# Fitting a helical minibinder to an anti-sigma factor antagonist

How does a small protein grip a helical surface where greasy side chains sit among hydroxyl groups and positive charges? Covering nonpolar atoms is generally favorable, but burying a polar group without a partner has a cost. That is the problem a 63-residue minibinder faces on this target, an anti-sigma factor antagonist from the Bacteroidota/Chlorobiota group.

Target sequence: MAVKTSTLDGGVGLIEVKGSLAGGEETDQLRRAVAGFADRNYDKLIVDLSGVTYMNSTAIGVLVGAHTSYTRKGWKVKLTGLNKNIDSIFVITKLSLVFDVHDSLDEAKVSFT

Starting binder: SDKKDEREKLQKKIKKAIDKVVKLYAELIKNDDDDEEYDELIDEIKKAIDEIIKLYNQLKQLN

Predicted complex (target, then binder):
Amino acid sequence: MAVKTSTLDGGVGLIEVKGSLAGGEETDQLRRAVAGFADRNYDKLIVDLSGVTYMNSTAIGVLVGAHTSYTRKGWKVKLTGLNKNIDSIFVITKLSLVFDVHDSLDEAKVSFT
Amino acid sequence: SDKKDEREKLQKKIKKAIDKVVKLYAELIKNDDDDEEYDELIDEIKKAIDEIIKLYNQLKQLN
């Protein structure tokens, strides 16, 4: 299973993703995980991408959709664990100015406190 | 040289595509309840991201 969901102290949703995010079933799992936390009114979400080796624009589009949906509600989505190649994509597309990106899950958790 | 001109053209195309992502993102945030328009904006953002990555890779090949 490419996507694992759990909850952290303080009402924070955690989505852990592993493998390659290239649009298929794993991308749908990510979308559903985000929707599931939104339906439960978790206004703080961390998407841990430290297990992700590759992302295409379809997968990035899912993250954009999640972030914009949360932002309209005044809610927060944080990303963590981008590898060097994926981080470069976020920089060149200027998504690094939009997303709140942290180096580690611990840093992302602390940022909510 | 021809490489200098081509680099400048690619840089302009990259800037234009980045501006498009910023604009589409703002439109997406304003879009409340129209599922069809939402999907279209997401598709346009995906295409703009693909364009940026493609142009960036071309720019890297020019040194």

All structures and outcomes here come from computation, not from experiment. Each trial edits the parent sequence, meaning the best binder so far, and is judged against it.

## The two helices and their connecting loop

If Y25G/I29V were adopted, would it be worth keeping? No, predicted binding declines. Both edits shrink side chains on the binder's first helix, and glycine may also destabilize it. Neither design can be placed reliably on the target, so contacts cannot confirm this.

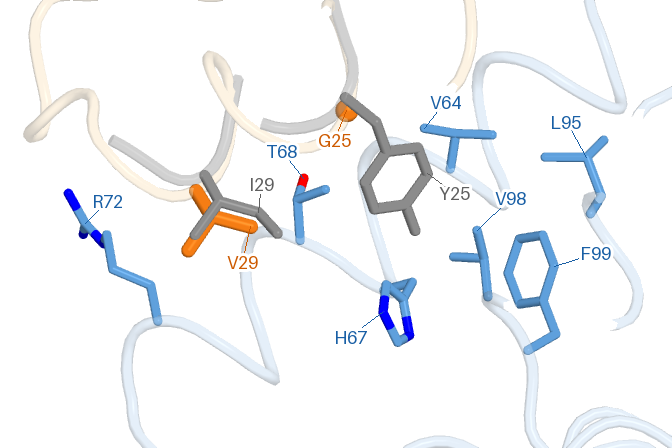
Y25G/I29V near target His67, Thr68 and Val98, with old side chains gray, new ones orange and target residues blue. Dashes in these pictures mark polar contacts in a single prediction; the text counts only contacts that most of the models share.

Would I49R/Y56L be a step backward for this binder? Yes, modelled binding worsens. The second helix trades a nonpolar isoleucine for a charged arginine, and an aromatic ring for leucine. The docking remains uncertain, leaving the cause open.

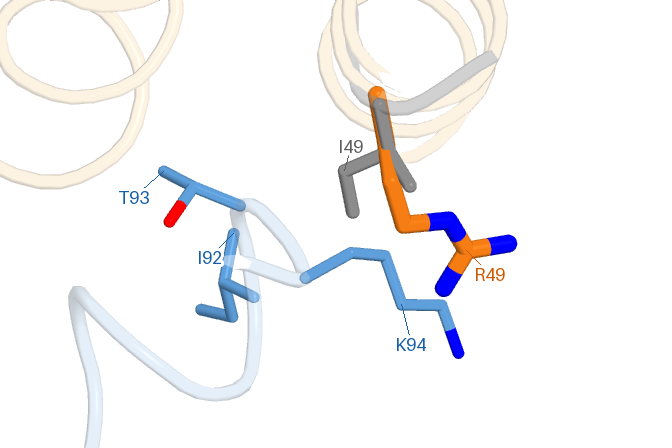
I49R near target Ile92, Thr93 and Lys94, with the old binder laid onto the new pose.

What does I18L/Y25F do to the interaction with the target? It is predicted to loosen it. These conservative first-helix edits move a branch point and remove a hydroxyl, but there is no dependable complex in which to trace their effects.

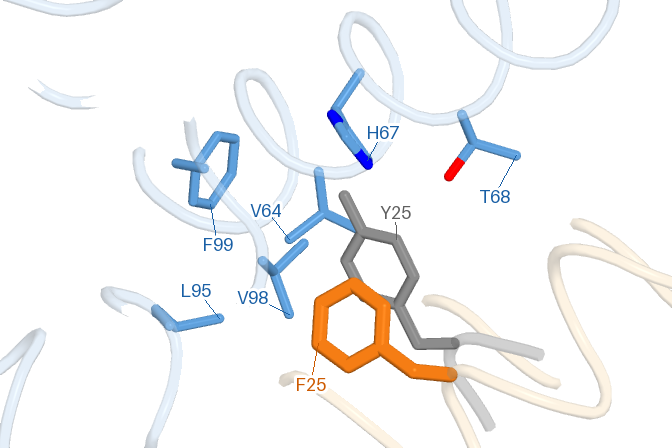
Y25F beside target Val64, His67 and Val98.

Is L28F/I53L harmful or helpful? Harmful, according to the prediction. The first helix gains a bulky ring and the second swaps isoleucine for its isomer. With the binder's position unresolved, contacts offer no explanation.

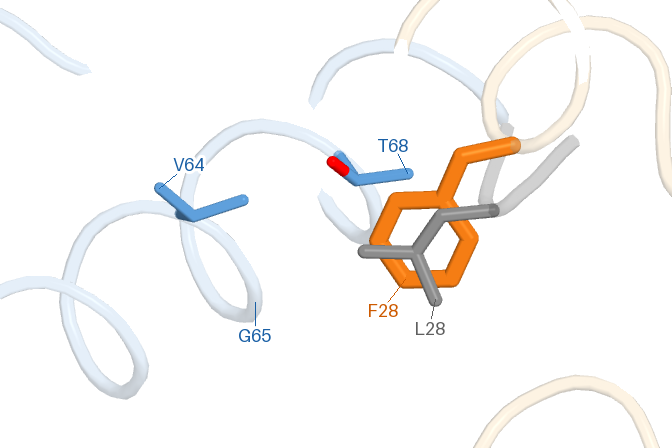
L28F near target Val64, Gly65 and Thr68.

How does the I29M/D50L variant bind compared with the parent sequence? More weakly, in the model. A flexible methionine on the first helix and a leucine replacing an acid on the second yield no settled binding mode. The starting design remains the parent sequence.

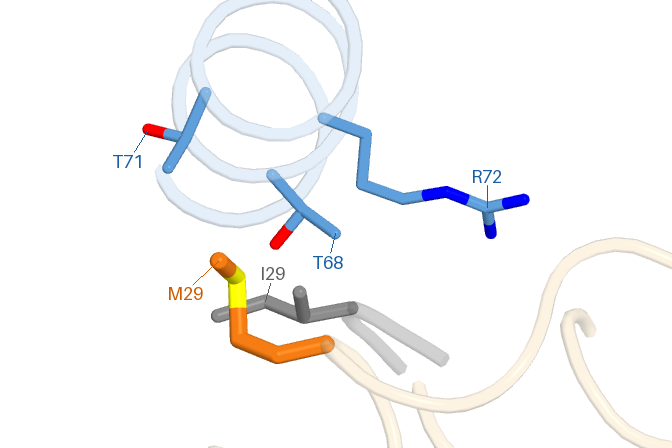
I29M near target Thr68, Thr71 and Arg72.

Would L24A/D32V be worth keeping for binding purposes? Yes, predicted binding improves. The binder now takes up a definite position, with the backbone of its loop residue Val32 hydrogen-bonded to target Arg72. Binder Ala24, on the first helix, makes no lasting contact with the target. Either edit could be responsible, and both enter the parent sequence.

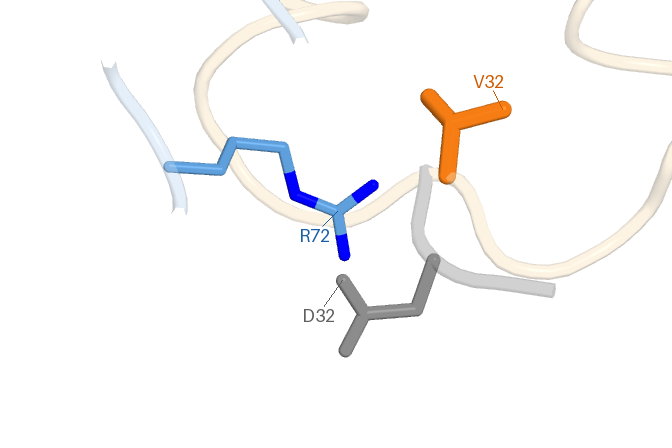
D32V beside target Arg72.

## The central contacts and their rim

Would I45F/K46F be a step backward? Yes, computed binding worsens sharply. On the parent's second helix, Ile45 grazes target Val64, and Lys46 rests against target Ser57 and Thr58. With two phenylalanines the binder no longer docks reliably, perhaps because the rings are too bulky for such a close approach.

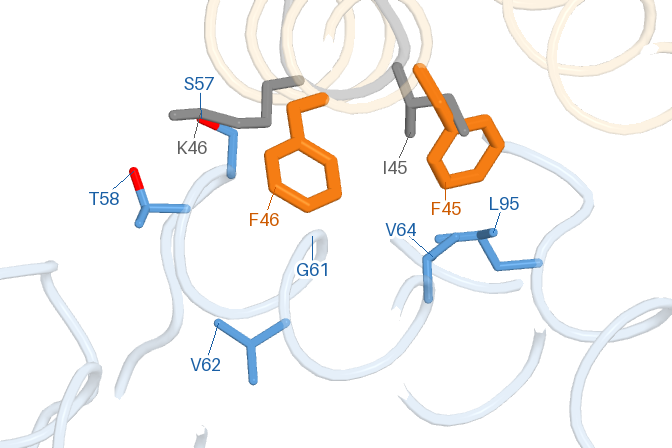
I45F/K46F near target Ser57, Thr58, Gly61 and Val64.

What does Y25F/K46S do to the interaction? It loosens it, by prediction. Binder Tyr25 hydrogen-bonds to target His67 and lies against His67, Thr68 and Val98. Phenylalanine keeps the packing with His67 and Val98 and adds target Val64 and Leu95, but loses Thr68 and the hydrogen bond. Binder Ser46 gives up target Thr58 while forming hydrogen bonds with Ser57.

Elsewhere, binder Ile42 and Ile45 settle against target Val64, and binder Ile49 leaves target Thr93. The missing tyrosine hydroxyl may outweigh the gains, although its effect is not isolated.

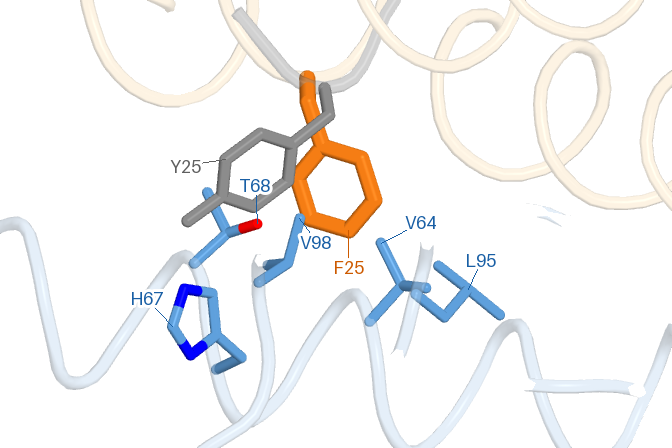
Y25F among target Val64, His67, Thr68, Leu95 and Val98.

Is E8A/V32E harmful or helpful? Harmful, the model suggests. Binder position 8, on the first helix, has no steady contact in either form. Binder Glu32 leans on target Arg72 but lacks the backbone hydrogen bond that valine makes, so placing an opposite charge nearby appears to be no substitute.

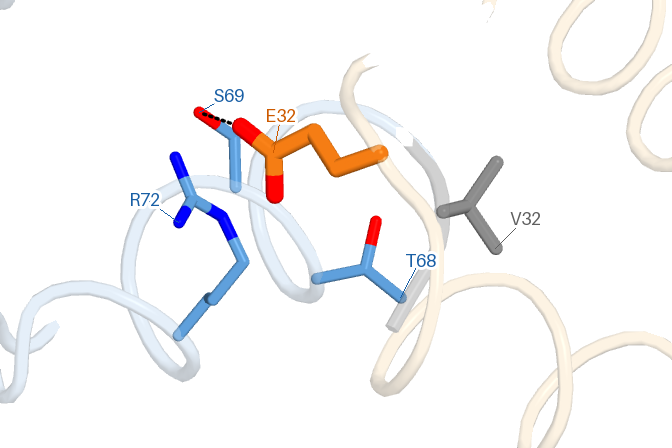
V32E near target Thr68, Ser69 and Arg72.

How does I29W/I52F bind relative to the parent sequence? It is predicted to bind far more weakly. Binder Ile29 fits against target Thr68 and Thr71, and binder Ile52 against target Ile92 and Thr93. The aromatic replacements leave no trustworthy placement, possibly because one or both overfill the available space.

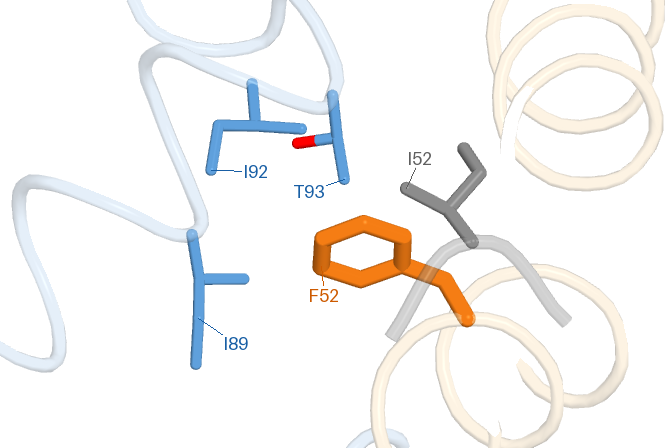
I52F near target Ile89, Ile92 and Thr93.

If V32M/Y56V were adopted, would it earn its place? No, modelled binding declines. Binder Met32 touches target Thr68 and Arg72, but the backbone hydrogen bond disappears, and binder Tyr25 loses its contact with Thr68. On the second helix, Val56 meets target Ile92 as tyrosine does. The changes around the loop therefore seem the likelier cost.

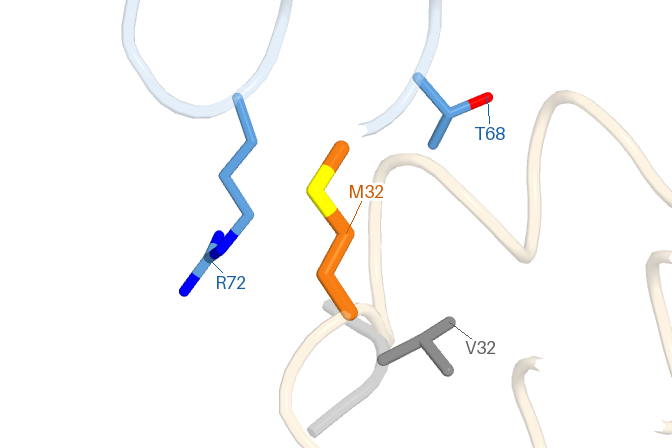
V32M beside target Thr68 and Arg72.

Would D50K/Y56H be a step backward? No, the prediction is more like standing still. Binder Asp50 hydrogen-bonds to target Ser57, which lysine only brushes. Binder His56 keeps the contact with target Ile92, and binder Ile45 packs more closely against target Val64. The hydrogen bond may be dispensable, or its loss may be offset. The parent sequence stays as it is.

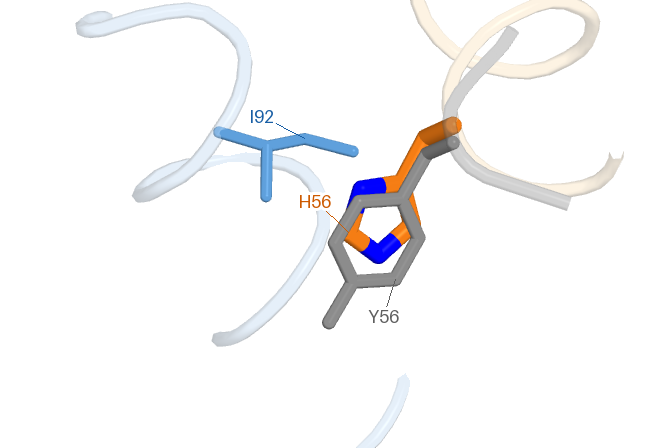
Y56H beside target Ile92.

## The second helix and its neighbors

What does L41K/K46I do to the interaction? It tightens it greatly, in the model. Binder Ile46 retains lysine's contacts with target Ser57 and Thr58 and adds Gly61. Glycine has no side chain, so it leaves a patch of backbone that a compact nonpolar group can cover. Binder Tyr38 also gains a hydrogen bond to target Thr68 and contact with Arg72, while binder Ile42 meets target Val64.

Binder position 41 makes no steady contact before or after, which points toward K46I, though L41K could help indirectly. Both edits are carried forward.

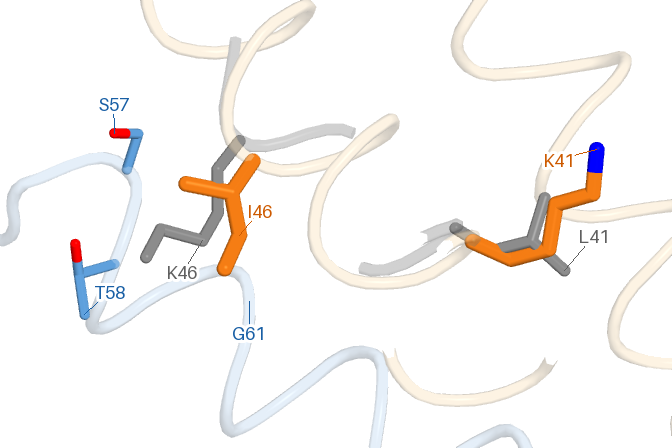
L41K/K46I with target Ser57, Thr58 and Gly61.

Is I45V/D50L harmful or helpful? Very harmful, by prediction. One carbon shorter than isoleucine, binder Val45 hardly reaches target Val64, while binder Leu50 presses on target Ser57, which aspartate only skims in this parent. Binder Ile42 loses target Val64, and binder Ile46 shifts from target Ser57 and Thr58 to Ile60. New contacts from binder Tyr25 to target Val64 and binder Ile53 to target Thr93 apparently cannot make up for the disturbed packing.

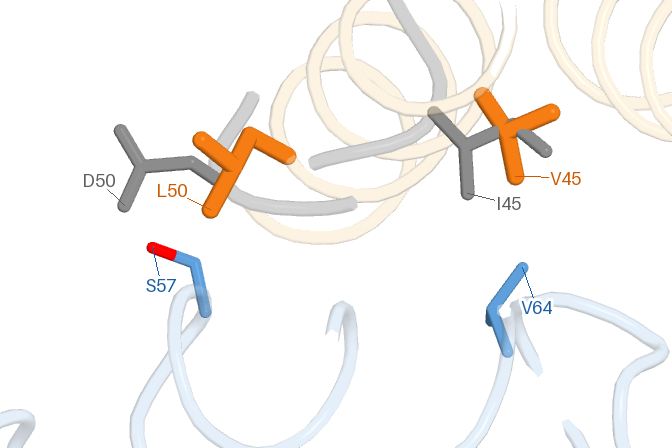
I45V/D50L near target Ser57 and Val64.

How does Y38L/I42V bind compared with the parent sequence? Its computed binding is weaker. Binder Tyr38 hydrogen-bonds to target Thr68 and the backbone of Gly65, and rests on Arg72. Leucine, lacking a hydroxyl, merely touches Thr68. Binder Val42 contacts target Gly61 instead of Val64, and binder Tyr25 loses target Thr68. Lost hydrogen bonds and shorter reach may both contribute.

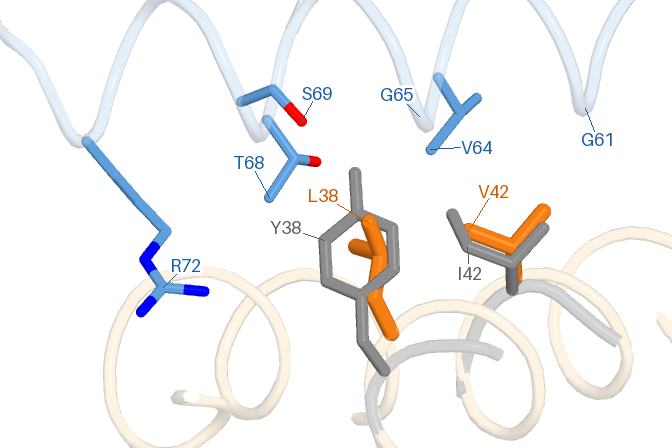
Y38L/I42V near target Gly61, Val64, Gly65, Thr68 and Arg72.

Would V32L/I52S be worth adopting? No, predicted binding falls steeply. Binder Leu32 preserves the backbone hydrogen bond to target Arg72 and adds packing there. Binder Ser52, however, scarcely reaches target Thr93, whereas isoleucine covers both Ile92 and Thr93. That lost nonpolar cover is a plausible cause.

The binder also seems to shift. Its Ile18 gains target Ile92 and Thr93 and its Val22 gains Lys94, while its Ile29 leaves target Thr68 and Thr71 and its Ile42 leaves Val64.

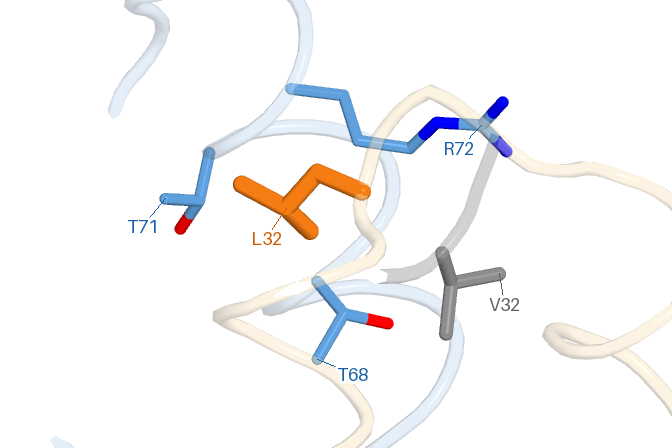
V32L near target Thr68, Thr71 and Arg72, with the old binder laid onto the new pose.

Would I46L/D50P set this binder back? Yes, modelled binding is much worse. In the parent, Ile46 covers target Ser57, Thr58 and Gly61, and Asp50 lightly touches Ser57, but the variant has no reliable docked arrangement. Proline cannot donate a backbone hydrogen bond and may disrupt the second helix, though leucine's different shape could also matter.

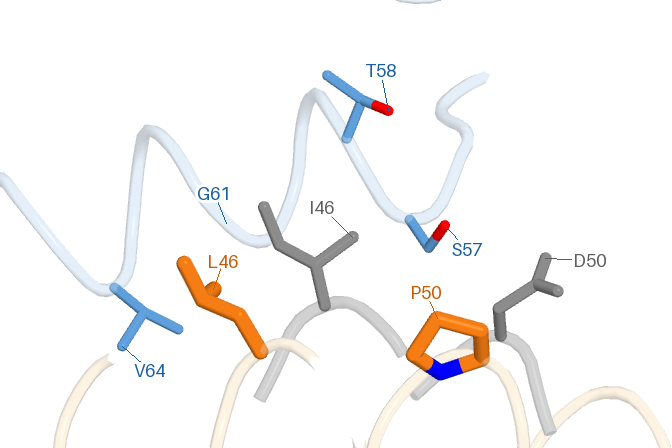
I46L/D50P near target Ser57, Thr58, Gly61 and Val64.

What does V22M/I42M do to the interaction? It is predicted to tighten it. On the first helix, Val22 has no steady contact, whereas Met22 reaches target Lys94 and Val98. On the second, Met42 keeps target Val64 and adds Gly61 and Gly65. Methionine's length and flexibility plausibly suit both spots.

Binder Ile14 and Ile18 also gain target Ile92 and Thr93, respectively. In exchange, binder Tyr38 loses its hydrogen bond to target Gly65 and its contact with Arg72, and binder Ile46 loses target Thr58. Both edits are kept.

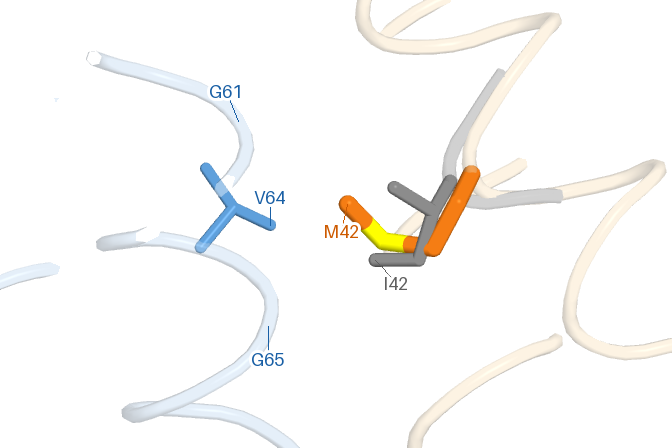
I42M beside target Gly61, Val64 and Gly65.

## The whole interface

Which design comes out best? It is the one carrying V22M/L24A/D32V/L41K/I42M/K46I, which has a confidently modelled interface and is predicted to bind far better than the start.

Its sequence: SDKKDEREKLQKKIKKAIDKVMKAYAELIKNVDDDEEYDEKMDEIIKAIDEIIKLYNQLKQLN

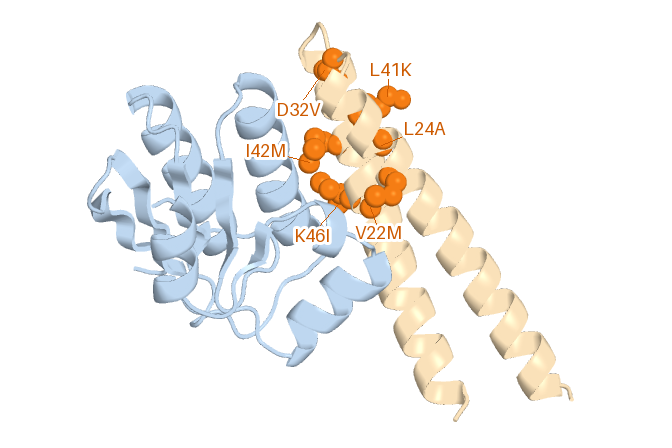
The final complex, with the target pale blue, the binder pale orange and side chains that differ from the start as orange spheres.

What does this target want from a binder? The predictions favor a broad, mostly aliphatic face with a few hydrogen bonds, although paired edits make each single-position preference an inference. On the binder's second helix, flexible Met42 and branched Ile45, Ile46 and Ile49 cover the target helix from Ser57 to Gly65, including its glycines. Binder Ile52, Ile53 and Tyr56, joined by Ile14 and Ile18, supply nonpolar cover for target Ile89, Ile92 and Thr93. The long side chain of binder Met22 extends that face to target Lys94 and Val98.

Among polar contacts, the predictions favor binder Tyr25, which both packs against and hydrogen-bonds to target His67, and a loop that presents backbone to target Arg72, as it does with Val32. Nearby, binder Leu28 offers another backbone hydrogen bond to Arg72 and joins Ile29 against target Thr68. Binder positions 50 and 56 appear more tolerant, accepting lysine and histidine together.

The predictions disfavor aromatic pairs at binder positions 45 and 46 or 29 and 52, smaller side chains at 42, 45 or 52, and glycine or proline within the helices. They also weigh against giving up the Tyr25 hydroxyl or the loop's backbone hydrogen bond, even when new contacts appear in return.